A nanobody against cyanobacterial adenylate kinase

This site on cyanobacterial adenylate kinase is crowded with positive charge, from lysine and arginine side chains set among aliphatic patches. A binder has to cover that surface while compensating for the charges it buries. All structures and effects here come from comparing computed models, and none is measured.

Target: MRLVILGGSGSGKSTQAQRLGRHFDIPQISTGEILREAIANYSELGRHAQPYVARGELVPDEMMIELMRLRLKKLDVVGGWILEGYPRTAFQSEELDFLLETLGQQLDWAIYLQVPQAIMVSRSLGRSLPDDQPEIVQRRVEIFYDRTIPILEYYDRRRRLLTINGDQVPEMVEQTILNLLMSAEC

Starting nanobody: EVQLVESGGGLVQPGGSLRLSCAASGRTSSIEAMAWFRQAPGQEREFVAGIVWFDGSTLYADSVRGRFTNSRDNSKNTLYLQMNSLRAEDTAVYYCAAFDDDDFQELGSPYMADYWGQGTLVTVSS

Predicted starting complex, target first:
């Protein structure tokens, strides 16, 4: 089983990635983990990625796909994986499909955990938001949708998108996903 | 939920030093990185320094590299910013921010912070 999990902050996607990883006995992979390791080890790619992170910029796609290629060739992912934090753009979605093709593999599903915008704002910002900065909250939500909608359209057109109601207790969200994965075996 | 509380701001002369603290409380196990941002009146909030929580790796804005040192105390879930050789342009409200695993790679962007403190004022004046 090779899955991508999508959702905004507060959607519960990390919780569901852990639950699905335990259920299928497959590794949870995050691009944050891959970048953290590369930066901490002062690898060539890590040293080149660090300035982008410090400026609040996404790492260039060429660099990210190479990090991903190295990760997906490892023996611990032979039985599948759950990927979190990548793709972050429609272009990266295409690049992931191309990479998997070169490995003789295919993405099974992109799973989108959908929650109402108000819940996403509430969960992601907590109560520590400065009282004079509502623009930061609004801009964060805008960035999420601007990046995510094209990804959803990409996978939907390829019939590999599962949209899940994320506004449920974690056990119910997991059961909903598993039920759909079982019924989608065609 | 995570709460962040900054302290240590104040008035200092050019060339002086200050140490800022940010204490994190609540569900801190979700924190993968923390950072300091600052905002002067009429300016956008800008990145100052960041730290990856799991291994203590540090990142600095070019404007503060060599003058500011980021550090952490895992046992207290506390981020520190040691500010040396302070200049008038360092005058700002300093904000602590925390980031989850997905937002860590953009810890230089204020728009990707998951949690904020209320800020502490640093004034550098002759």
């Amino acid at each position: 089983m090779r899955l991508v999990i999508l959702g905004g902050s507060g959607s519960g996607k990390s919780t569901q990635a852990q639950r699905l990883g335990r259920h299928f006995d497959i590794p949870q992979i995050s691009t944050g983990e891959i970048l953290r390791e590369a930066i901490a080890n002062y690898s060539e790619l890590g040293r080149h990625a660090q300035p982008y992170v410090a400026r609040g910029e996404l790492v260039p796609d060429e660099m990210m796909i190479e990090l991903m290629r190295l990760r997906l060739k490892k023996l611990d992912v032979v039985g599948g994986w759950i990927l979190e934090g990548y793709p972050r753009t429609a272009f990266q979605s295409e690049e992931l499909d191309f990479l998997l093709e070169t490995l003789g593999q295919q993405l099974d599903w992109a799973i989108y955990l959908q929650v109402p915008q108000a819940i996403m704002v509430s969960r992601s910002l907590g109560r520590s938001l400065p009282d004079d900065q509502p623009e930061i909250v609004q801009r964060r939500v805008e960035i999420f949708y601007d990046r995510t909608i094209p990804i959803l359209e990409y996978y939907d057109r390829r019939r590999r998108l599962l949209t899940i109601n994320g506004d449920q207790v974690p056990e119910m969200v997991e059961q909903t996903i598993l039920n759909l994965l079982m019924s989608a075996e065609c | 939920e995570v709460q962040l509380v900054e302290s240590g701001g104040g008035l200092v002369q050019p060339g002086g030093s200050l140490r800022l603290s940010c204490a994190a409380s609540g569900r801190t196990s979700s924190i993968e990185a923390m950072a300091w941002f600052r905002q002067a009146p009429g300016q956008e909030r800008e990145f100052v320094a960041g730290i990856v929580w799991f291994d203590g790796s540090t990142l600095y804005a070019d404007s503060v590299r060599g003058r500011f040192t980021n550090s952490r105390d895992n046992s207290k879930n506390t981020l520190y910013l040691q500010m040396n050789s302070l200049r008038a342009e360092d005058t700002a409200v300093y904000y602590c921010a925390a980031f989850d695993d997905d937002d860590f790679q953009e810890l230089g962007s204020p728009y990707m912070a998951d949690y904020w403190g209320q800020g502490t004022l640093v004034t550098v004046s002759s």

Numbering is sequential along each chain, with no antibody scheme. Each variant is compared with the baseline, the best design so far, which is initially the starting nanobody.

1. Introducing S109A into CDR3 sharply decreases predicted affinity. Ser109 has no steady target contact, and alanine only grazes target Gly56. Elsewhere, binder Asp101, Asp102 and Asp103 lose bonds to target Ser30, Arg88 and Arg140, respectively. The serine hydroxyl may help shape the loop.

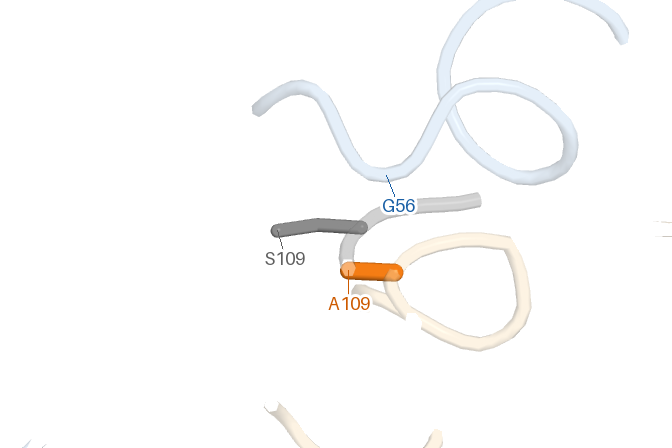
S109A near target Gly56, with the old side chain gray, the new one orange and target residues blue. Only one of the repeated predictions is pictured each time, with dashes for its possible hydrogen bonds; the text goes by what most predictions agree on, which may be fewer bonds.

2. Swapping in A113M, also in CDR3, is expected to leave a much weaker binder. Alanine brushes target Arg140, whereas methionine adds a backbone hydrogen bond to it. However, binder Asp102 abandons target Lys13 and Arg88 for Ser30 and Arg36, suggesting that the extra bulk displaces the loop's acidic stretch.

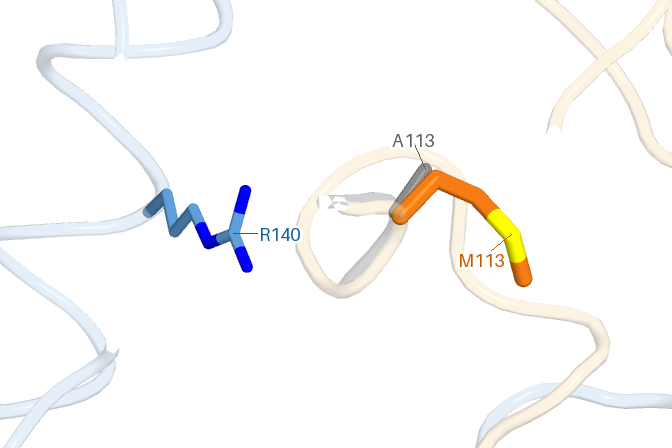
A113M beside target Arg140.

3. For G108L+D114L in CDR3, predicted affinity is far down. No reliable pose emerges. Gly108 has no steady contact to lose, but leucine cannot replace Asp114's salt bridge to target Arg140. Either swap could be responsible.

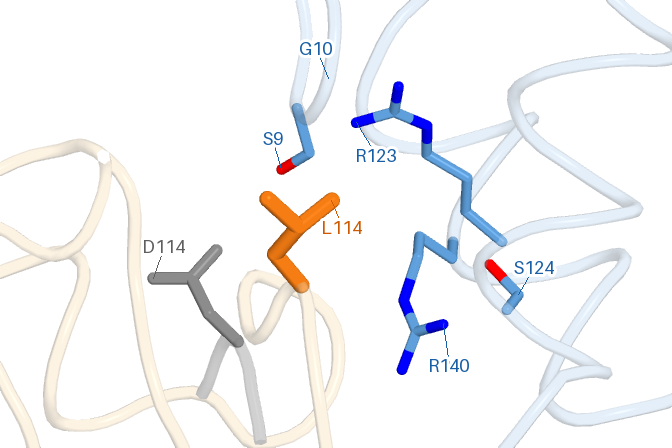
D114L with target Ser9, Arg123 and Arg140.

4. Modelled binding strength for D101E+Q105G in CDR3 is lower than the baseline's. The longer acid at 101 trades target Ser30 and Arg36 for Lys13, while glycine gives up Gln105's packing against target Leu35. The pose shifts, and binder Glu32 and Phe54 also lose Arg36. Keeping the charge is apparently insufficient in this pair.

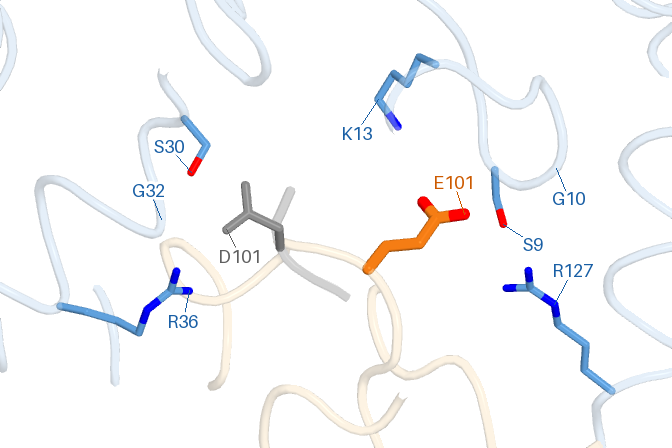
D101E with target Lys13, Ser30 and Arg36.

5. Introducing S109T+M112W into CDR3 greatly reduces predicted affinity. The model cannot place this variant with confidence. Met112 bonds to target Arg140 through its backbone, which tryptophan could also do in principle, so added bulk at either position may be the trouble.

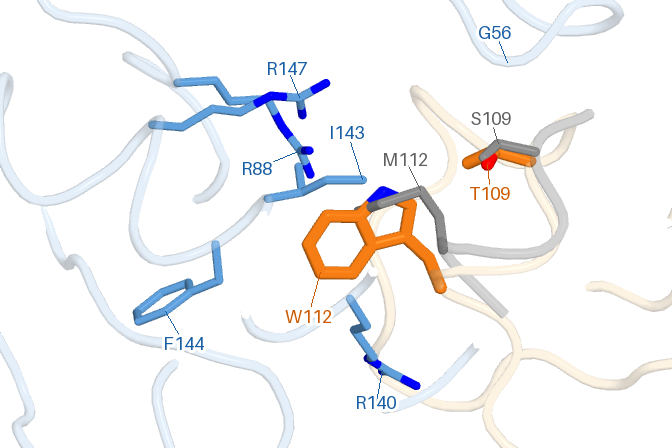
S109T+M112W with target Gly56, Arg140 and Phe144.

6. Swapping in S57G+L59I in CDR2 gives a weaker predicted binder. Position 57 has no steady contact either way. Leu59 only skims target Ala54, whereas isoleucine packs against Ile39, Gln50, Val53 and Ala54. That gain is perhaps outweighed in CDR3, where Asp101 loses target Ser30 and Asp102 loses Lys13.

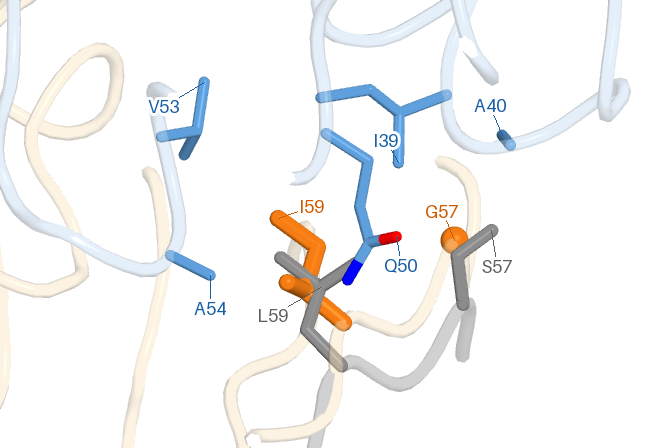
S57G+L59I with target Ile39, Gln50, Val53 and Ala54.

7. Variant E32D+D103Y registers a steep drop in predicted affinity. It has no dependable pose. In the baseline, CDR1 Glu32 pairs with target Arg36 and CDR3 Asp103 with target Arg140. Shortening the first acid and removing the second could each undermine charge pairing.

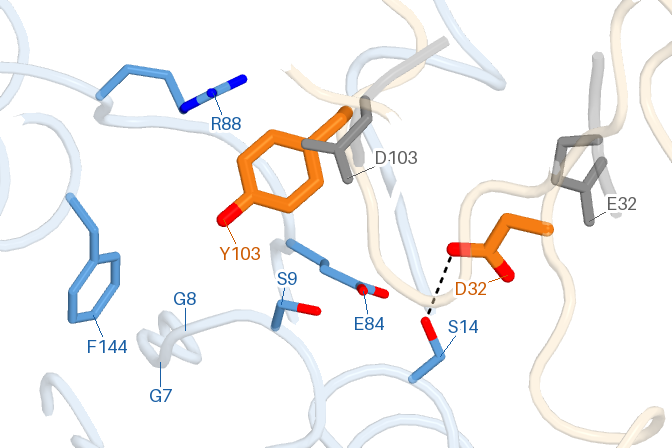
E32D+D103Y with target Ser9, Glu84 and Arg88.

8. Computed binding strength for P110V in CDR3 seems lower than the baseline's. Both residues merely graze target Ile136. Binder Asp100 and Tyr115 gain bonds to target Arg127, but binder Arg45, Phe54 and Tyr95 lose packing. Proline's rigid ring may help position the loop.

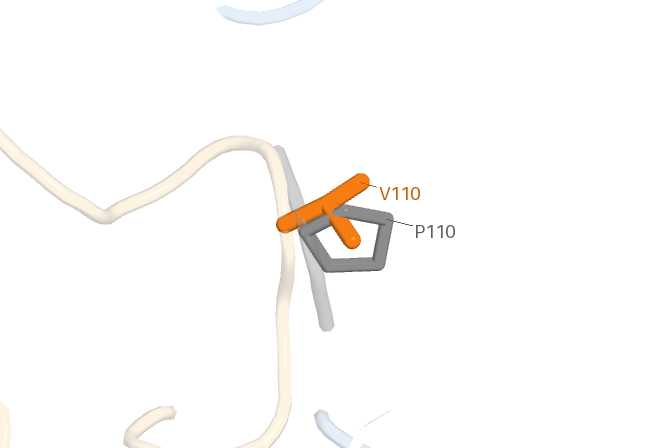
P110V, with no target residue near enough to draw.

9. Introducing F54W+S57G into CDR2 decreases predicted affinity. Phe54 lies against target Arg36, which tryptophan hardly reaches, and position 57 still makes no steady contact. The larger ring may fit poorly, although S57G, shared with variant 6, could also contribute.

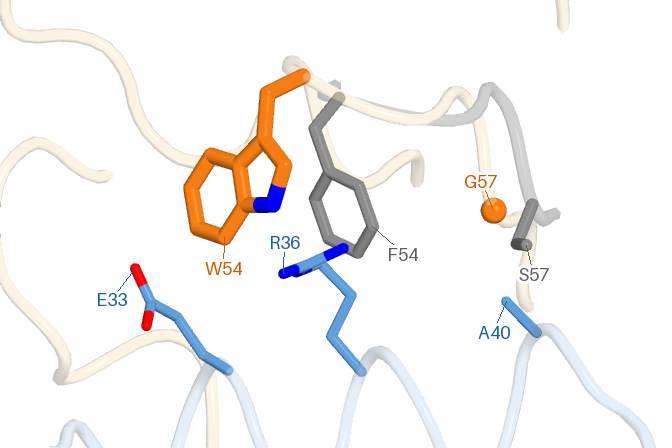
F54W+S57G with target Glu33, Arg36 and Ala40.

10. Swapping in D101T+Y115T in CDR3 is predicted to weaken binding greatly. No convincing complex forms. Asp101 hydrogen-bonds to target Ser30 and pairs with Arg36, and threonine lacks the charge for that pairing. Tyr115 has no steady contact, but its replacement cannot be excluded as a cause.

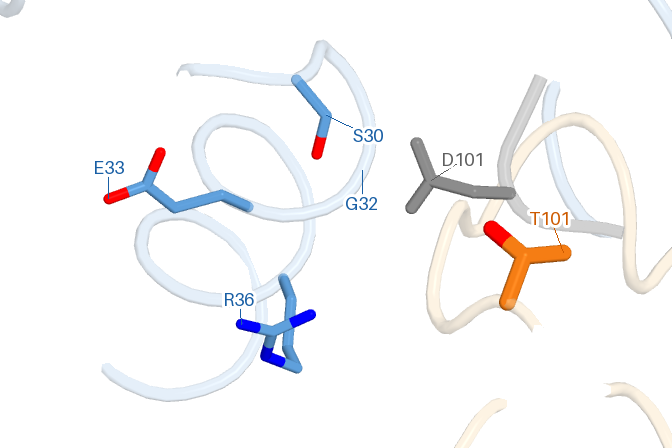
D101T with target Ser30, Gly32 and Arg36.

11. For S109M in CDR3, predicted affinity is sharply down. The pose becomes unreliable, which serine's lack of contacts cannot explain. With both a smaller and a larger replacement faring badly alone, Ser109 plausibly supports the loop's conformation.

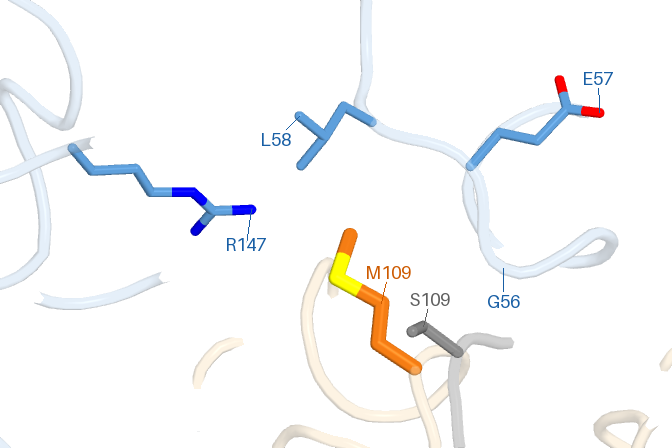
S109M with target Gly56, Leu58 and Arg147.

12. Predicted binding strength for D102E+E106V in CDR3 is far below the baseline's. The model finds no trustworthy placement. Glutamate preserves the charge that Asp102 offers target Lys13, but valine removes the acid with which Glu106 engages target Arg88 and Arg147.

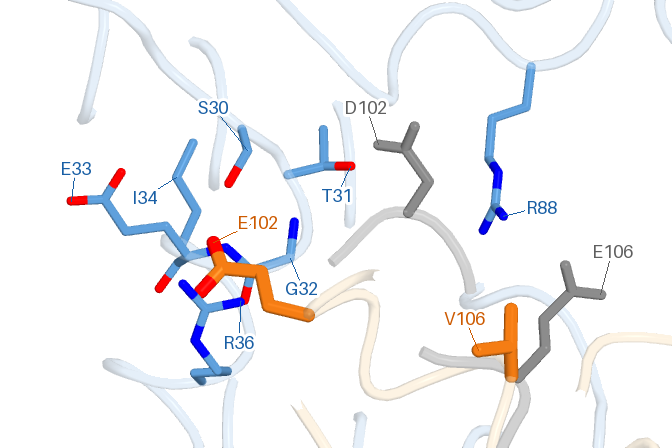
D102E+E106V laid onto the baseline's pose, with target Ser30, Arg36 and Arg88.

13. Introducing L59P+D102E increases predicted affinity. In CDR2, proline packs against target Ala54 and Arg55, where leucine made only glancing contact. In CDR3, Glu102 keeps the Lys13 salt bridge and exchanges a backbone bond to Arg88 for packing on Gly85, while staying near the like-charged target Glu84. Neither swap can be credited alone, but tolerance of Glu102 here casts suspicion on E106V in variant 12. Both swaps enter the baseline.

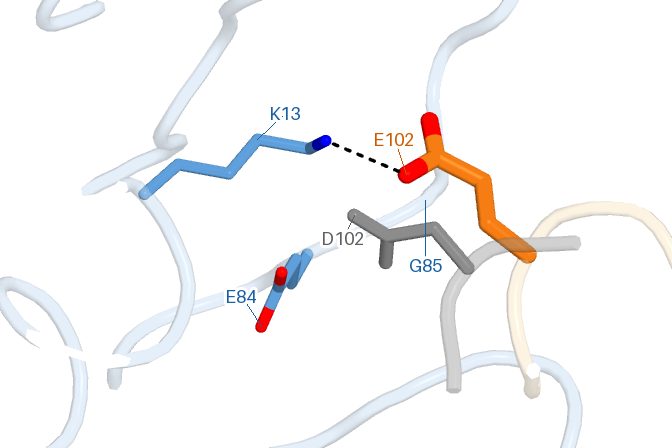
D102E with target Lys13, Glu84 and Gly85.

14. Swapping in S57F+D101G leaves a much weaker binder in the model. CDR2 Ser57, which now hydrogen-bonds to target Gln50 and touches Ala54, gives way to a ring resting on Ile39. In CDR3, glycine forfeits Asp101's contacts with target Ser30, Gly32 and Arg36, and the pose shifts. Every variant replacing Asp101 has fared worse, though always with a second swap.

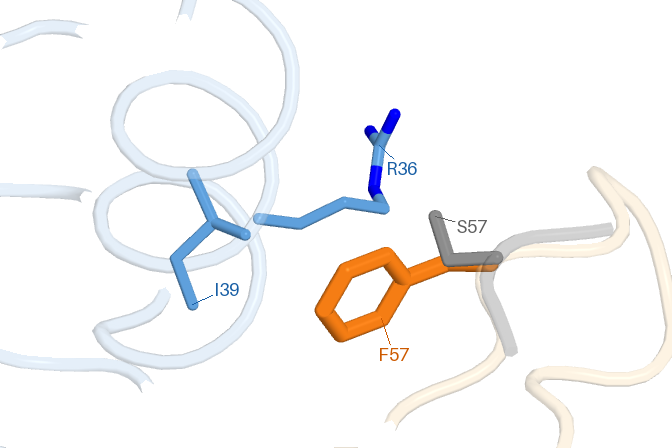
S57F near target Arg36 and Ile39, with the old binder laid onto the new pose.

15. Variant D55A in CDR2 registers a rise in predicted affinity. Asp55 hydrogen-bonds to target Gln50; alanine does so through its backbone and also packs against Val53 and Ala54. Binder Ser57 loses its contacts, but binder Gln105 and Leu107 gain backbone bonds to target Leu58 and Gly56. A methyl group probably suits this nonpolar patch better than a carboxylate, which is costly to bury. D55A joins the baseline.

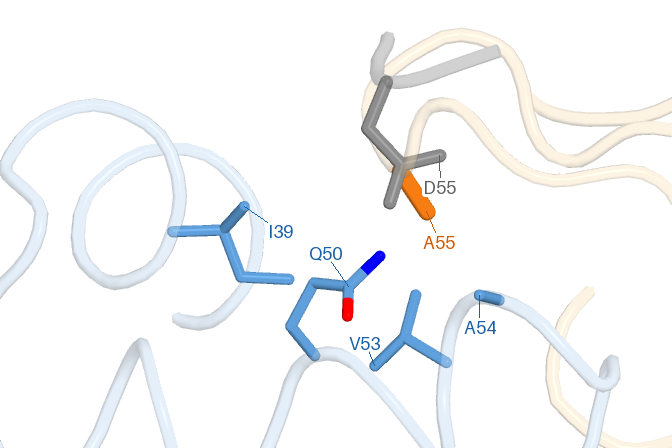
D55A with target Gln50, Val53 and Ala54.

16. Modelled binding strength for L107F+G108T in CDR3 is higher than the baseline's. Leu107 contacts target Gly56, while phenylalanine spreads across Ala54, Arg55 and Gly56. Thr108, like glycine, makes only light contact. The backbone bonds gained in variant 15 disappear, so broader packing may compensate, though the swaps are not tested separately. Both are carried forward.

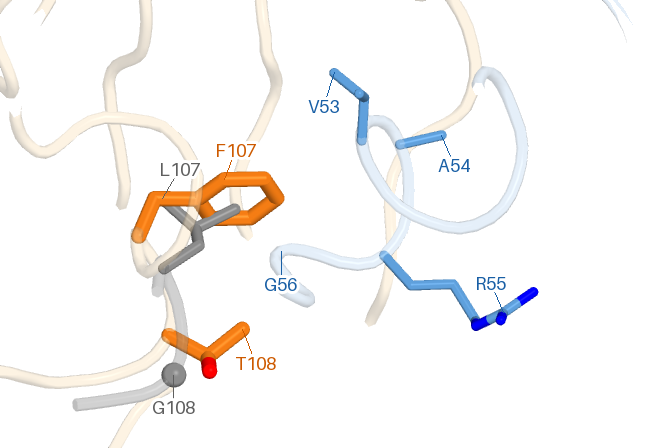
L107F+G108T with target Ala54, Arg55 and Gly56.

17. Introducing Y115F into CDR3 leaves predicted affinity about the same. Either ring packs against target Arg127, so the hydroxyl appears dispensable. The baseline keeps tyrosine.

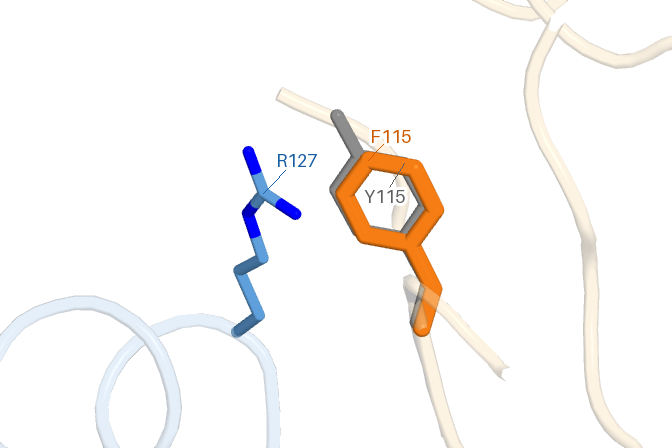
Y115F beside target Arg127.

18. Swapping in D103A+E106D in CDR3 is expected to weaken binding. Alanine loses Asp103's salt bridge to target Arg140. The shorter acid at 106 still pairs with target Arg147 but no longer packs against Leu58, and binder Tyr111 loses its backbone bond to Arg140. Both charge and reach may matter, and the baseline stands.

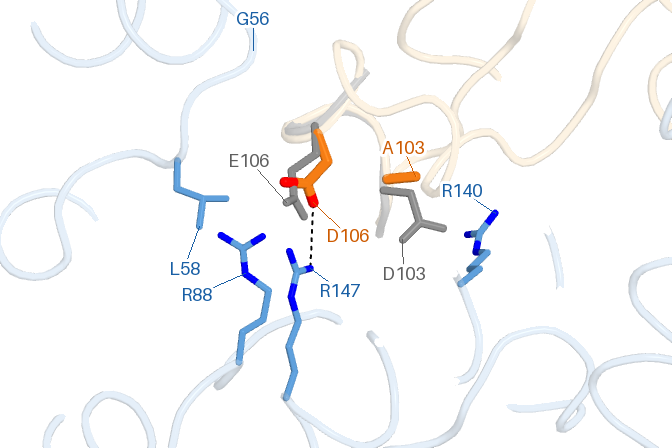
D103A+E106D with target Leu58, Arg140 and Arg147.

The best design overall is variant 16, which carries D55A+L59P+D102E+L107F+G108T. It has a confidently modelled interface and is predicted to bind far better than the starting nanobody.

Final nanobody: EVQLVESGGGLVQPGGSLRLSCAASGRTSSIEAMAWFRQAPGQEREFVAGIVWFAGSTPYADSVRGRFTNSRDNSKNTLYLQMNSLRAEDTAVYYCAAFDDEDFQEFTSPYMADYWGQGTLVTVSS

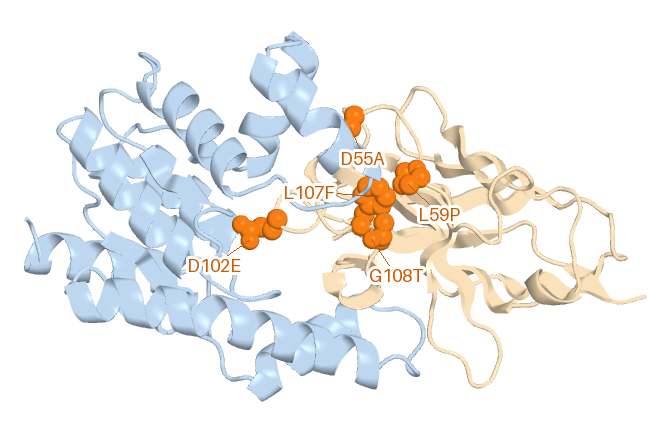
The final complex, with the target pale blue, the binder pale orange and changed side chains as orange spheres.

The predictions favor a binder that meets the target's positive charges with well-placed acids: Glu32 for target Arg36, Glu102 for Lys13, Asp103 and Asp114 for Arg140, and Glu106 for Arg147. Binder Asp101 adds hydrogen bonds to target Ser30 and Gly32, and the binder backbone at 111 to 113 also holds Arg140.

Along the target's Val53 to Gly56 stretch, the models favor nonpolar packing from a small Ala55 and, with less certain individual credit, Pro59 and Phe107. Aromatic rings cover other surfaces: binder Phe54 on target Leu35, Arg36 and Ile39, Tyr111 on Ile136 and Ile143, and tyrosine or phenylalanine at 115 on Arg127.

The predictions argue against removing or shortening the binder's salt-bridging acids, although those swaps were only tried in pairs. They also disfavor a carboxylate at binder position 55, methionine's bulk at 113, and replacing Ser109 or Pro110, which seem to support CDR3 while making little contact themselves.